Q: A histidine stands among the leucines of a largely helical site on the Jg1653 protein from Nymphalidae. How does this nanobody meet that surface?

Target: MTDYHVLGVLSSAQLRQWVRGKAECKLERVILAGQGHRLLAKAEALPLSQYLTNLILKCDALHAAVEKGSLLELQELLDHDHNRQKYVACYDEAGVGLLHKAVFYNYTDIVVWLVNNYSQLVHQRDSVSIVLALSHSKS

Starting nanobody: QVQLVESGGGLVQPGGSLRLSCAASRSTIRPRFDGWYRQAPGKERESVASHFERSGPLYADSVKGRFTISRDNAKNTVYLQMNSLKPEDTAVYYCTTAEVLLFENSWGQGTQVTVSS

A: Its CDR1 and CDR2 loops cover target His37, Leu40, Thr53 and Leu57, while CDR3 lies around target Asn54 and Lys58. Numbering is sequential along each chain, with no antibody scheme. All structures and binding effects here are computed rather than measured.

Q: What do F52I and L58I in CDR2 do?

A: Predicted binding is much weaker. Binder Phe52 originally rests against target His37, Leu40, Thr53, Ile56 and Leu57, and binder Leu58 against target Leu40 and Ala45. Isoleucine branches near the backbone and may fit poorly, but the mutant has no reliable pose to inspect.

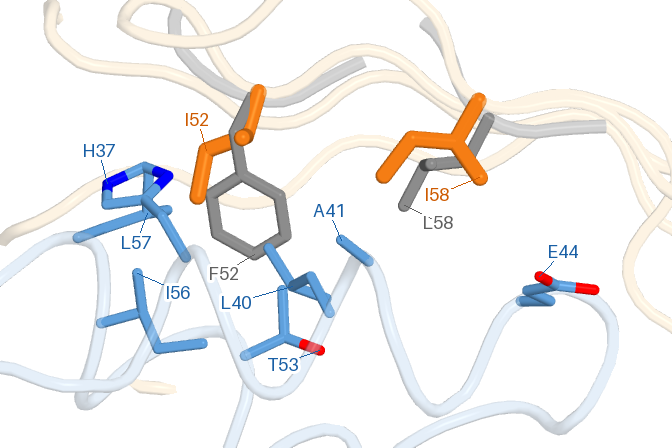
F52I and L58I near target His37, Leu40 and Leu57, with old side chains gray, new ones orange and target residues blue. These views use one predicted model apiece and draw its polar contacts as dashes; the text goes by what most predictions agree on, which may be fewer bonds.

Q: And R54G in CDR2, with A98I and F103L in CDR3?

A: This mutant badly underperforms in silico, and its placement is uncertain. Glycine cannot keep binder Arg54's salt bridge to target Glu67, and leucine may fall short of target Tyr51, Leu55 and Tyr87, which binder Phe103 reaches.

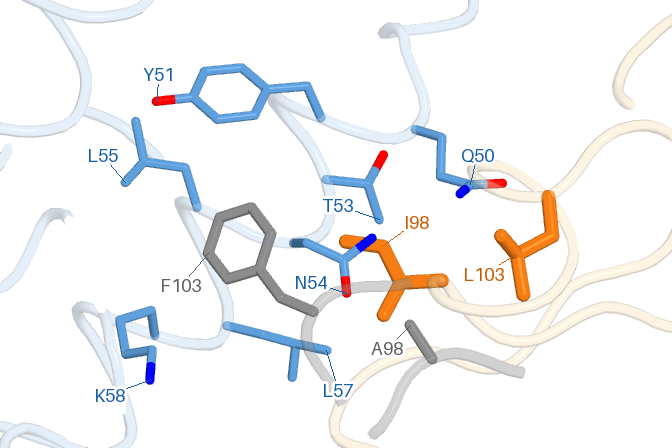
F103L and A98I, overlaid on the earlier pose near target Tyr51, Asn54 and Leu57.

Q: What about R32W, F52Y and L101F, one in each loop?

A: They are expected to hurt greatly, and no dependable pose emerges. Tyrosine adds a hydroxyl to a mostly nonpolar contact, while phenylalanine puts a ring where binder Leu101 meets target Glu76 and Leu77. Crowding is one possibility.

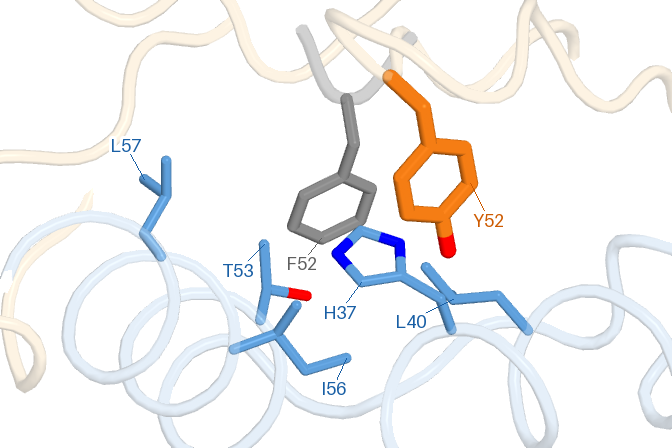
F52Y, overlaid on the earlier pose near target His37, Leu40 and Ile56.

Q: How do R32Q, F52I and N105D fare?

A: Predicted binding is far weaker, with the complex unresolved. In CDR3, binder Asn105 normally touches target Gln50 and hydrogen-bonds to target Asn54. Aspartate adds charge and removes a hydrogen-bond donor, though F52I could equally be responsible.

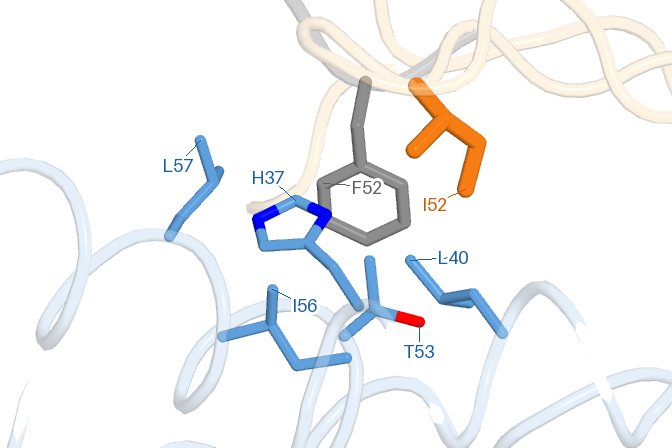
F52I, overlaid on the earlier pose near target Leu40, Thr53 and Leu57.

Q: What happens with E99Y and L101G in CDR3?

A: The pair underperforms severely in silico, without a trustworthy pose. Binder Glu99 only grazes the target, whereas L101G removes the side chain lying against target Glu76 and Leu77 and may loosen the loop.

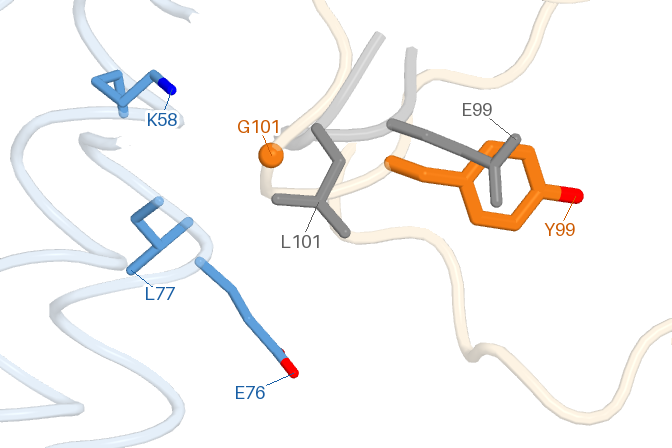
L101G and E99Y with target Lys58, Glu76 and Leu77.

Q: And L58Q, F103L and E104I?

A: Predicted binding is weaker. The pose shifts, and binder Leu103 sits against target Glu76 and Leu77, away from the patch around target Tyr51. Binder Gln58 keeps target Ala45 but loses target Leu40, and binder position 104 loses its backbone hydrogen bond to target Asn54.

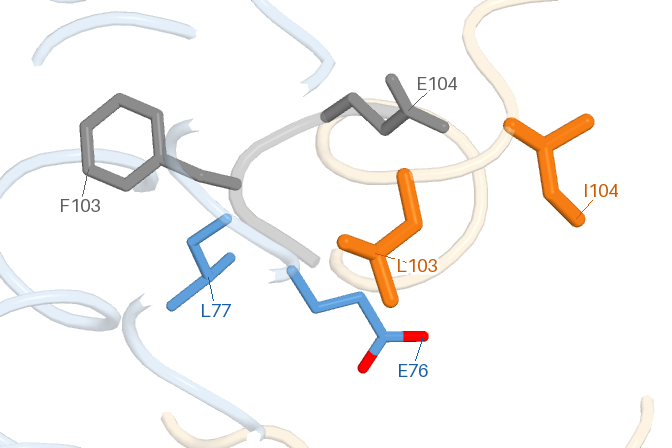
F103L and E104I near target Glu76 and Leu77, with the old binder overlaid on the new pose.

Q: What about S55N in CDR2 with F103M?

A: Predicted binding is stronger, making this the running best. Where serine simply touched target His37, binder Asn55 hydrogen-bonds to it and reaches target Leu40. Flexible, nonpolar Met103 keeps the ring's contacts with target Tyr51, Asn54, Leu55, Lys58 and Tyr87. Binder Arg54 also gains a salt bridge to target Glu93. The new polar contacts may explain the gain, but neither mutation is isolated.

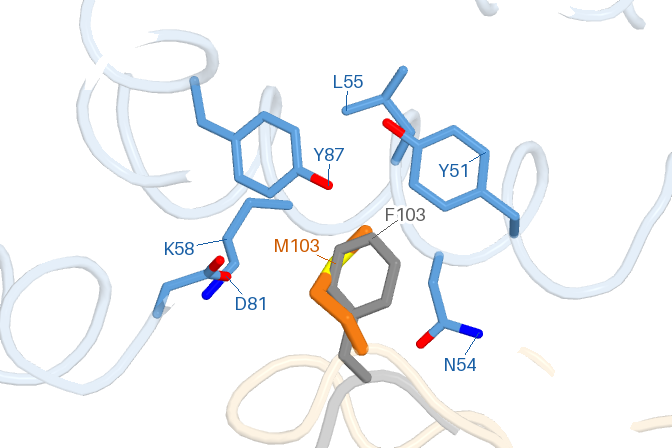
F103M among target Tyr51, Leu55, Lys58 and Tyr87.

Q: On that background, what do R30S, E53P and A98T do across the three loops?

A: They are expected to hurt. Binder Thr98 gains a hydrogen bond to target Asn54, and binder Pro53 meets target Leu57, but binder Trp107 loses its bond to target Gln50. These contacts do not clearly explain the decline.

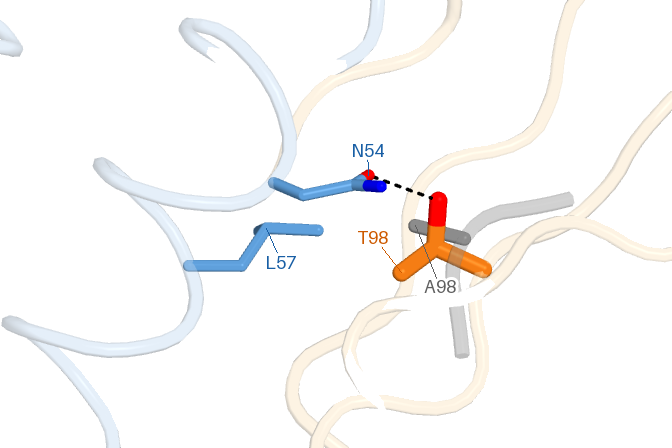
A98T beside target Asn54 and Leu57.

Q: And I29R in CDR1, with R54G and E99I?

A: The mutant heavily underperforms the running best in silico. Binder Arg29 pairs with target Glu73, but Arg54's salt bridges to target Asp60 and Glu93 disappear. The pose shifts and binder Val100 loses target Leu57 and Lys58, so the cost may lie in that wider rearrangement.

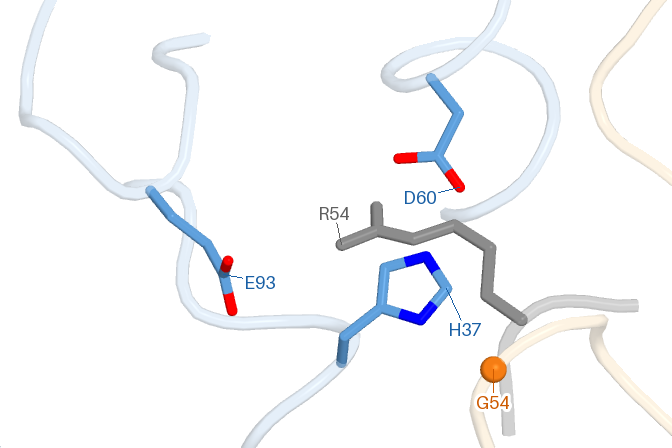
R54G with target His37, Asp60 and Glu93.

Q: What comes of F33M in CDR1, with F52I and N105T?

A: Predicted binding is much weaker, and the nanobody cannot be placed reliably. It gives up an aromatic ring over target Thr53 and Leu57, and the amide that bonds to target Asn54. F52I is again a suspect, though never tested alone.

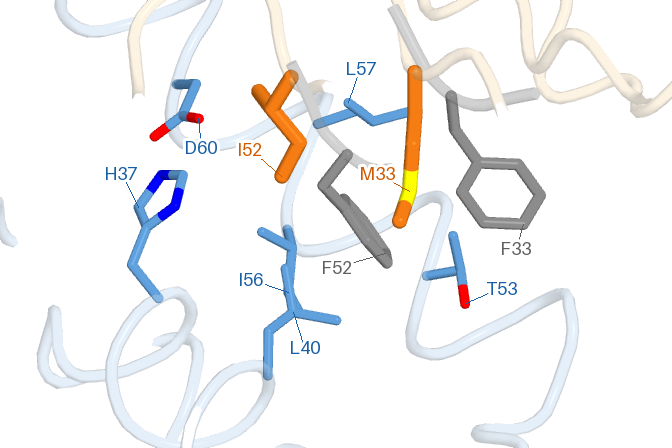
F52I and F33M near target Leu40, Thr53 and Leu57.

Q: How about F33Y, D34M and F52L?

A: This mutant outperforms in silico and becomes the running best. Binder Tyr33 keeps a ring on target Thr53 and Leu57, while binder Met34 makes no lasting contact. Leu52 only brushes the target, yet binder Asn55 gains a bond to target His37's backbone, and binder Leu58 settles against target Leu40 and Ala45. Leucine may let its CDR2 neighbours sit closer.

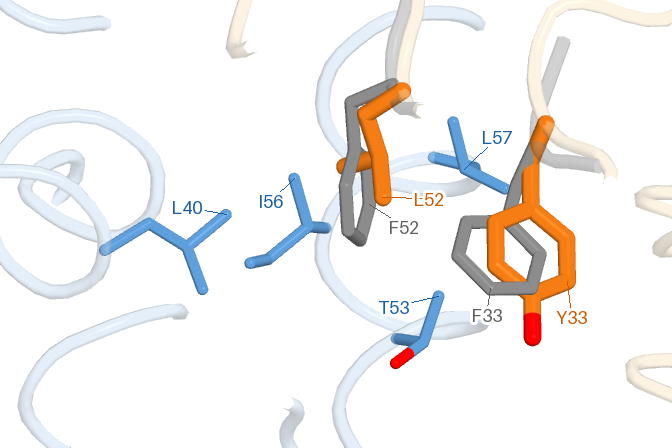
F52L and F33Y near target Leu40, Thr53 and Leu57.

Q: What about R54G with L102T and E104R in CDR3?

A: They are expected to help, and all three join the running best. The salt bridge to target Glu93 goes, as does binder Met103's backbone bond to target Asn54, but binder Leu52 now nestles against target His37 and Leu57. Binder positions 102 and 104 have little contact before or after. Arg54 thus appears dispensable in this binder, perhaps because glycine makes room for closer packing.

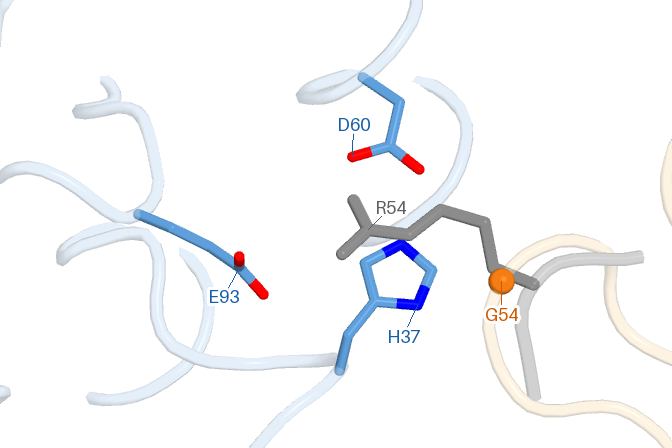
R54G beside target His37, Asp60 and Glu93.

Q: And Y59A in CDR2 with L101Y?

A: Predicted binding is weaker. Binder Tyr101 keeps leucine's contacts with target Lys58, Glu76 and Leu77, but binder position 59 loses its backbone-to-backbone hydrogen bond with target Ala45. The original tyrosine may hold that backbone in place.

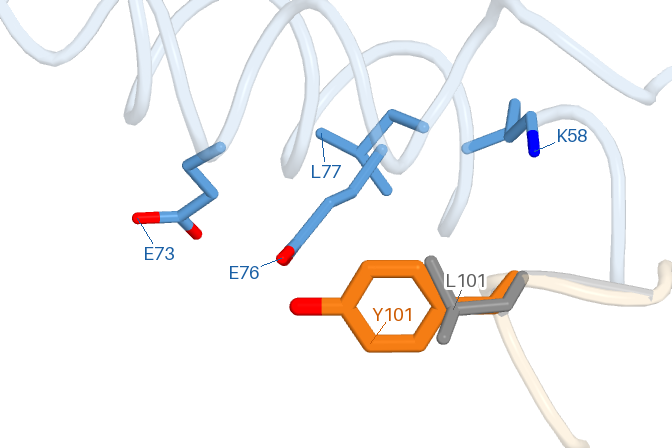
L101Y near target Lys58, Glu76 and Leu77.

Q: What do L52A and M103I do?

A: They are expected to hurt badly, leaving no credible pose. Alanine probably cannot span target His37 and Leu57, and branched isoleucine may lack methionine's reach toward target Tyr51 and Tyr87.

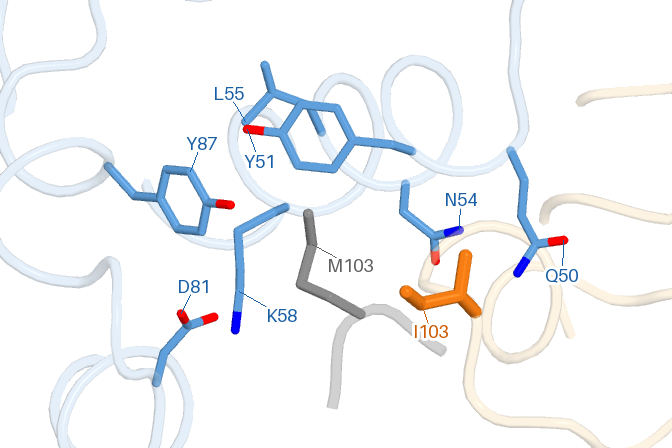
M103I, overlaid on the earlier pose near target Tyr51, Leu55 and Tyr87.

Q: How do N55L and A98V compare?

A: Predicted binding is far weaker, and the arrangement is uncertain. Leucine's side chain cannot reproduce binder Asn55's hydrogen bonds to target His37, while valine adds bulk where alanine just skims target Asn54 and Leu57. Either could matter.

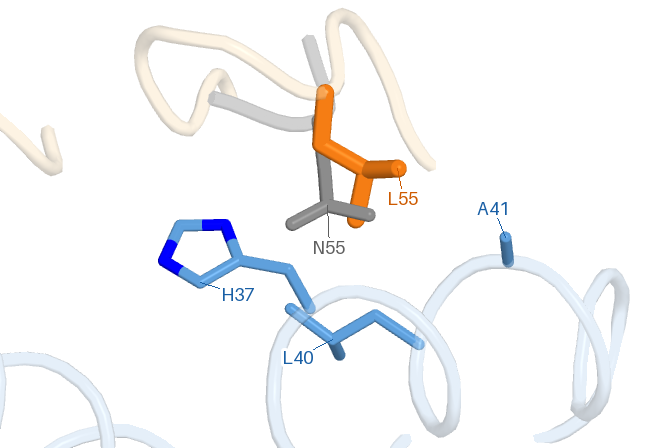
N55L beside target His37, Leu40 and Ala41.

Q: And R32V with L101I?

A: The mutant underperforms in silico. Binder Ile101 retains the backbone bond to target Lys58 but loses the packing against target Glu76 and Leu77, suggesting that shape matters as well as hydrophobicity. R32V removes only a faint contact with target Leu57.

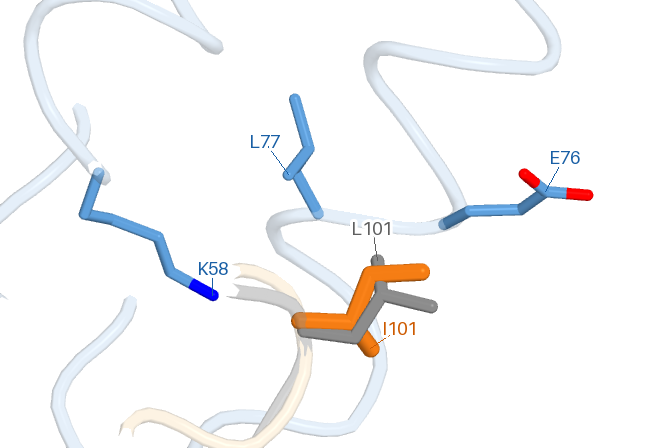
L101I near target Lys58, Glu76 and Leu77.

Q: What about R32S, L58F and A98P?

A: Predicted binding is much weaker. Binder Phe58 trades target Leu40 and Pro47 for target Leu46. Although binder Pro98 gains packing, binder Leu52 loses target Leu57, and binder Asn55 loses its bond to target His37's backbone. The larger ring may displace CDR2, or proline may distort CDR3.

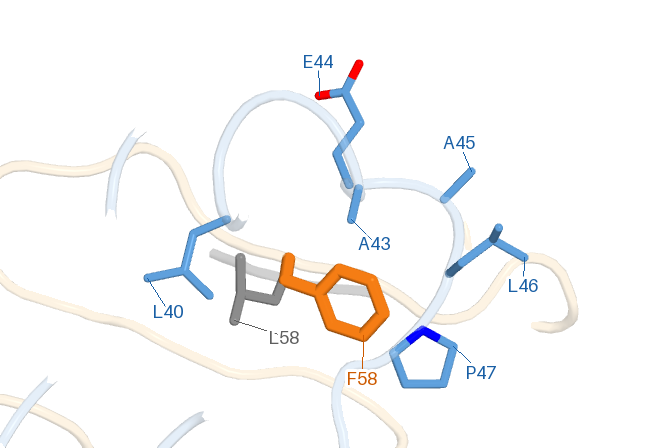
L58F near target Leu40, Ala45, Leu46 and Pro47.

Q: Which design is best overall?

A: The one carrying F33Y, D34M, F52L, R54G, S55N, L102T, F103M and E104R. Its predicted binding is far stronger than the starting nanobody's, and its interface is modelled with confidence.

Final nanobody: QVQLVESGGGLVQPGGSLRLSCAASRSTIRPRYMGWYRQAPGKERESVASHLEGNGPLYADSVKGRFTISRDNAKNTVYLQMNSLKPEDTAVYYCTTAEVLTMRNSWGQGTQVTVSS

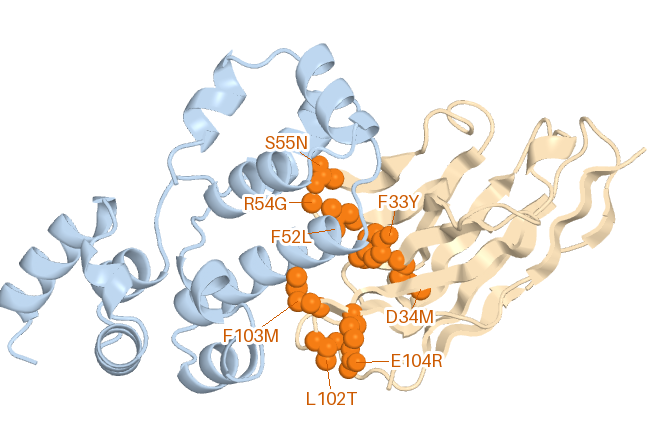
The whole final complex, with the target pale blue, the binder pale orange and side chains that differ from the start as orange spheres.

Q: What does this target want from a binder?

A: In CDR1 and CDR2, the predictions favor an aromatic ring at 33 over target Thr53 and Leu57, leucine at 52 against target His37 and Leu57, a hydrogen-bonding asparagine at 55 for target His37, and leucine at 58 against target Leu40, Ala45 and Pro47. Binder Tyr59 pairs its backbone with target Ala45, while framework Asp61 and Lys64 engage target Arg20 and Glu44, respectively.

In CDR3, they favor Val100 and Leu101 with backbone bonds to target Lys58, a long nonpolar side chain such as Met103 reaching target Tyr51 and Tyr87, and Asn105 bonding to target Asn54.

They disfavor isoleucine at binder positions 52, 58, 101 and 103, added rings at 58 and 101, larger residues at 98, and loss of the amides at 55 and 105. Because the mutations all come in groups, each preference remains an inference.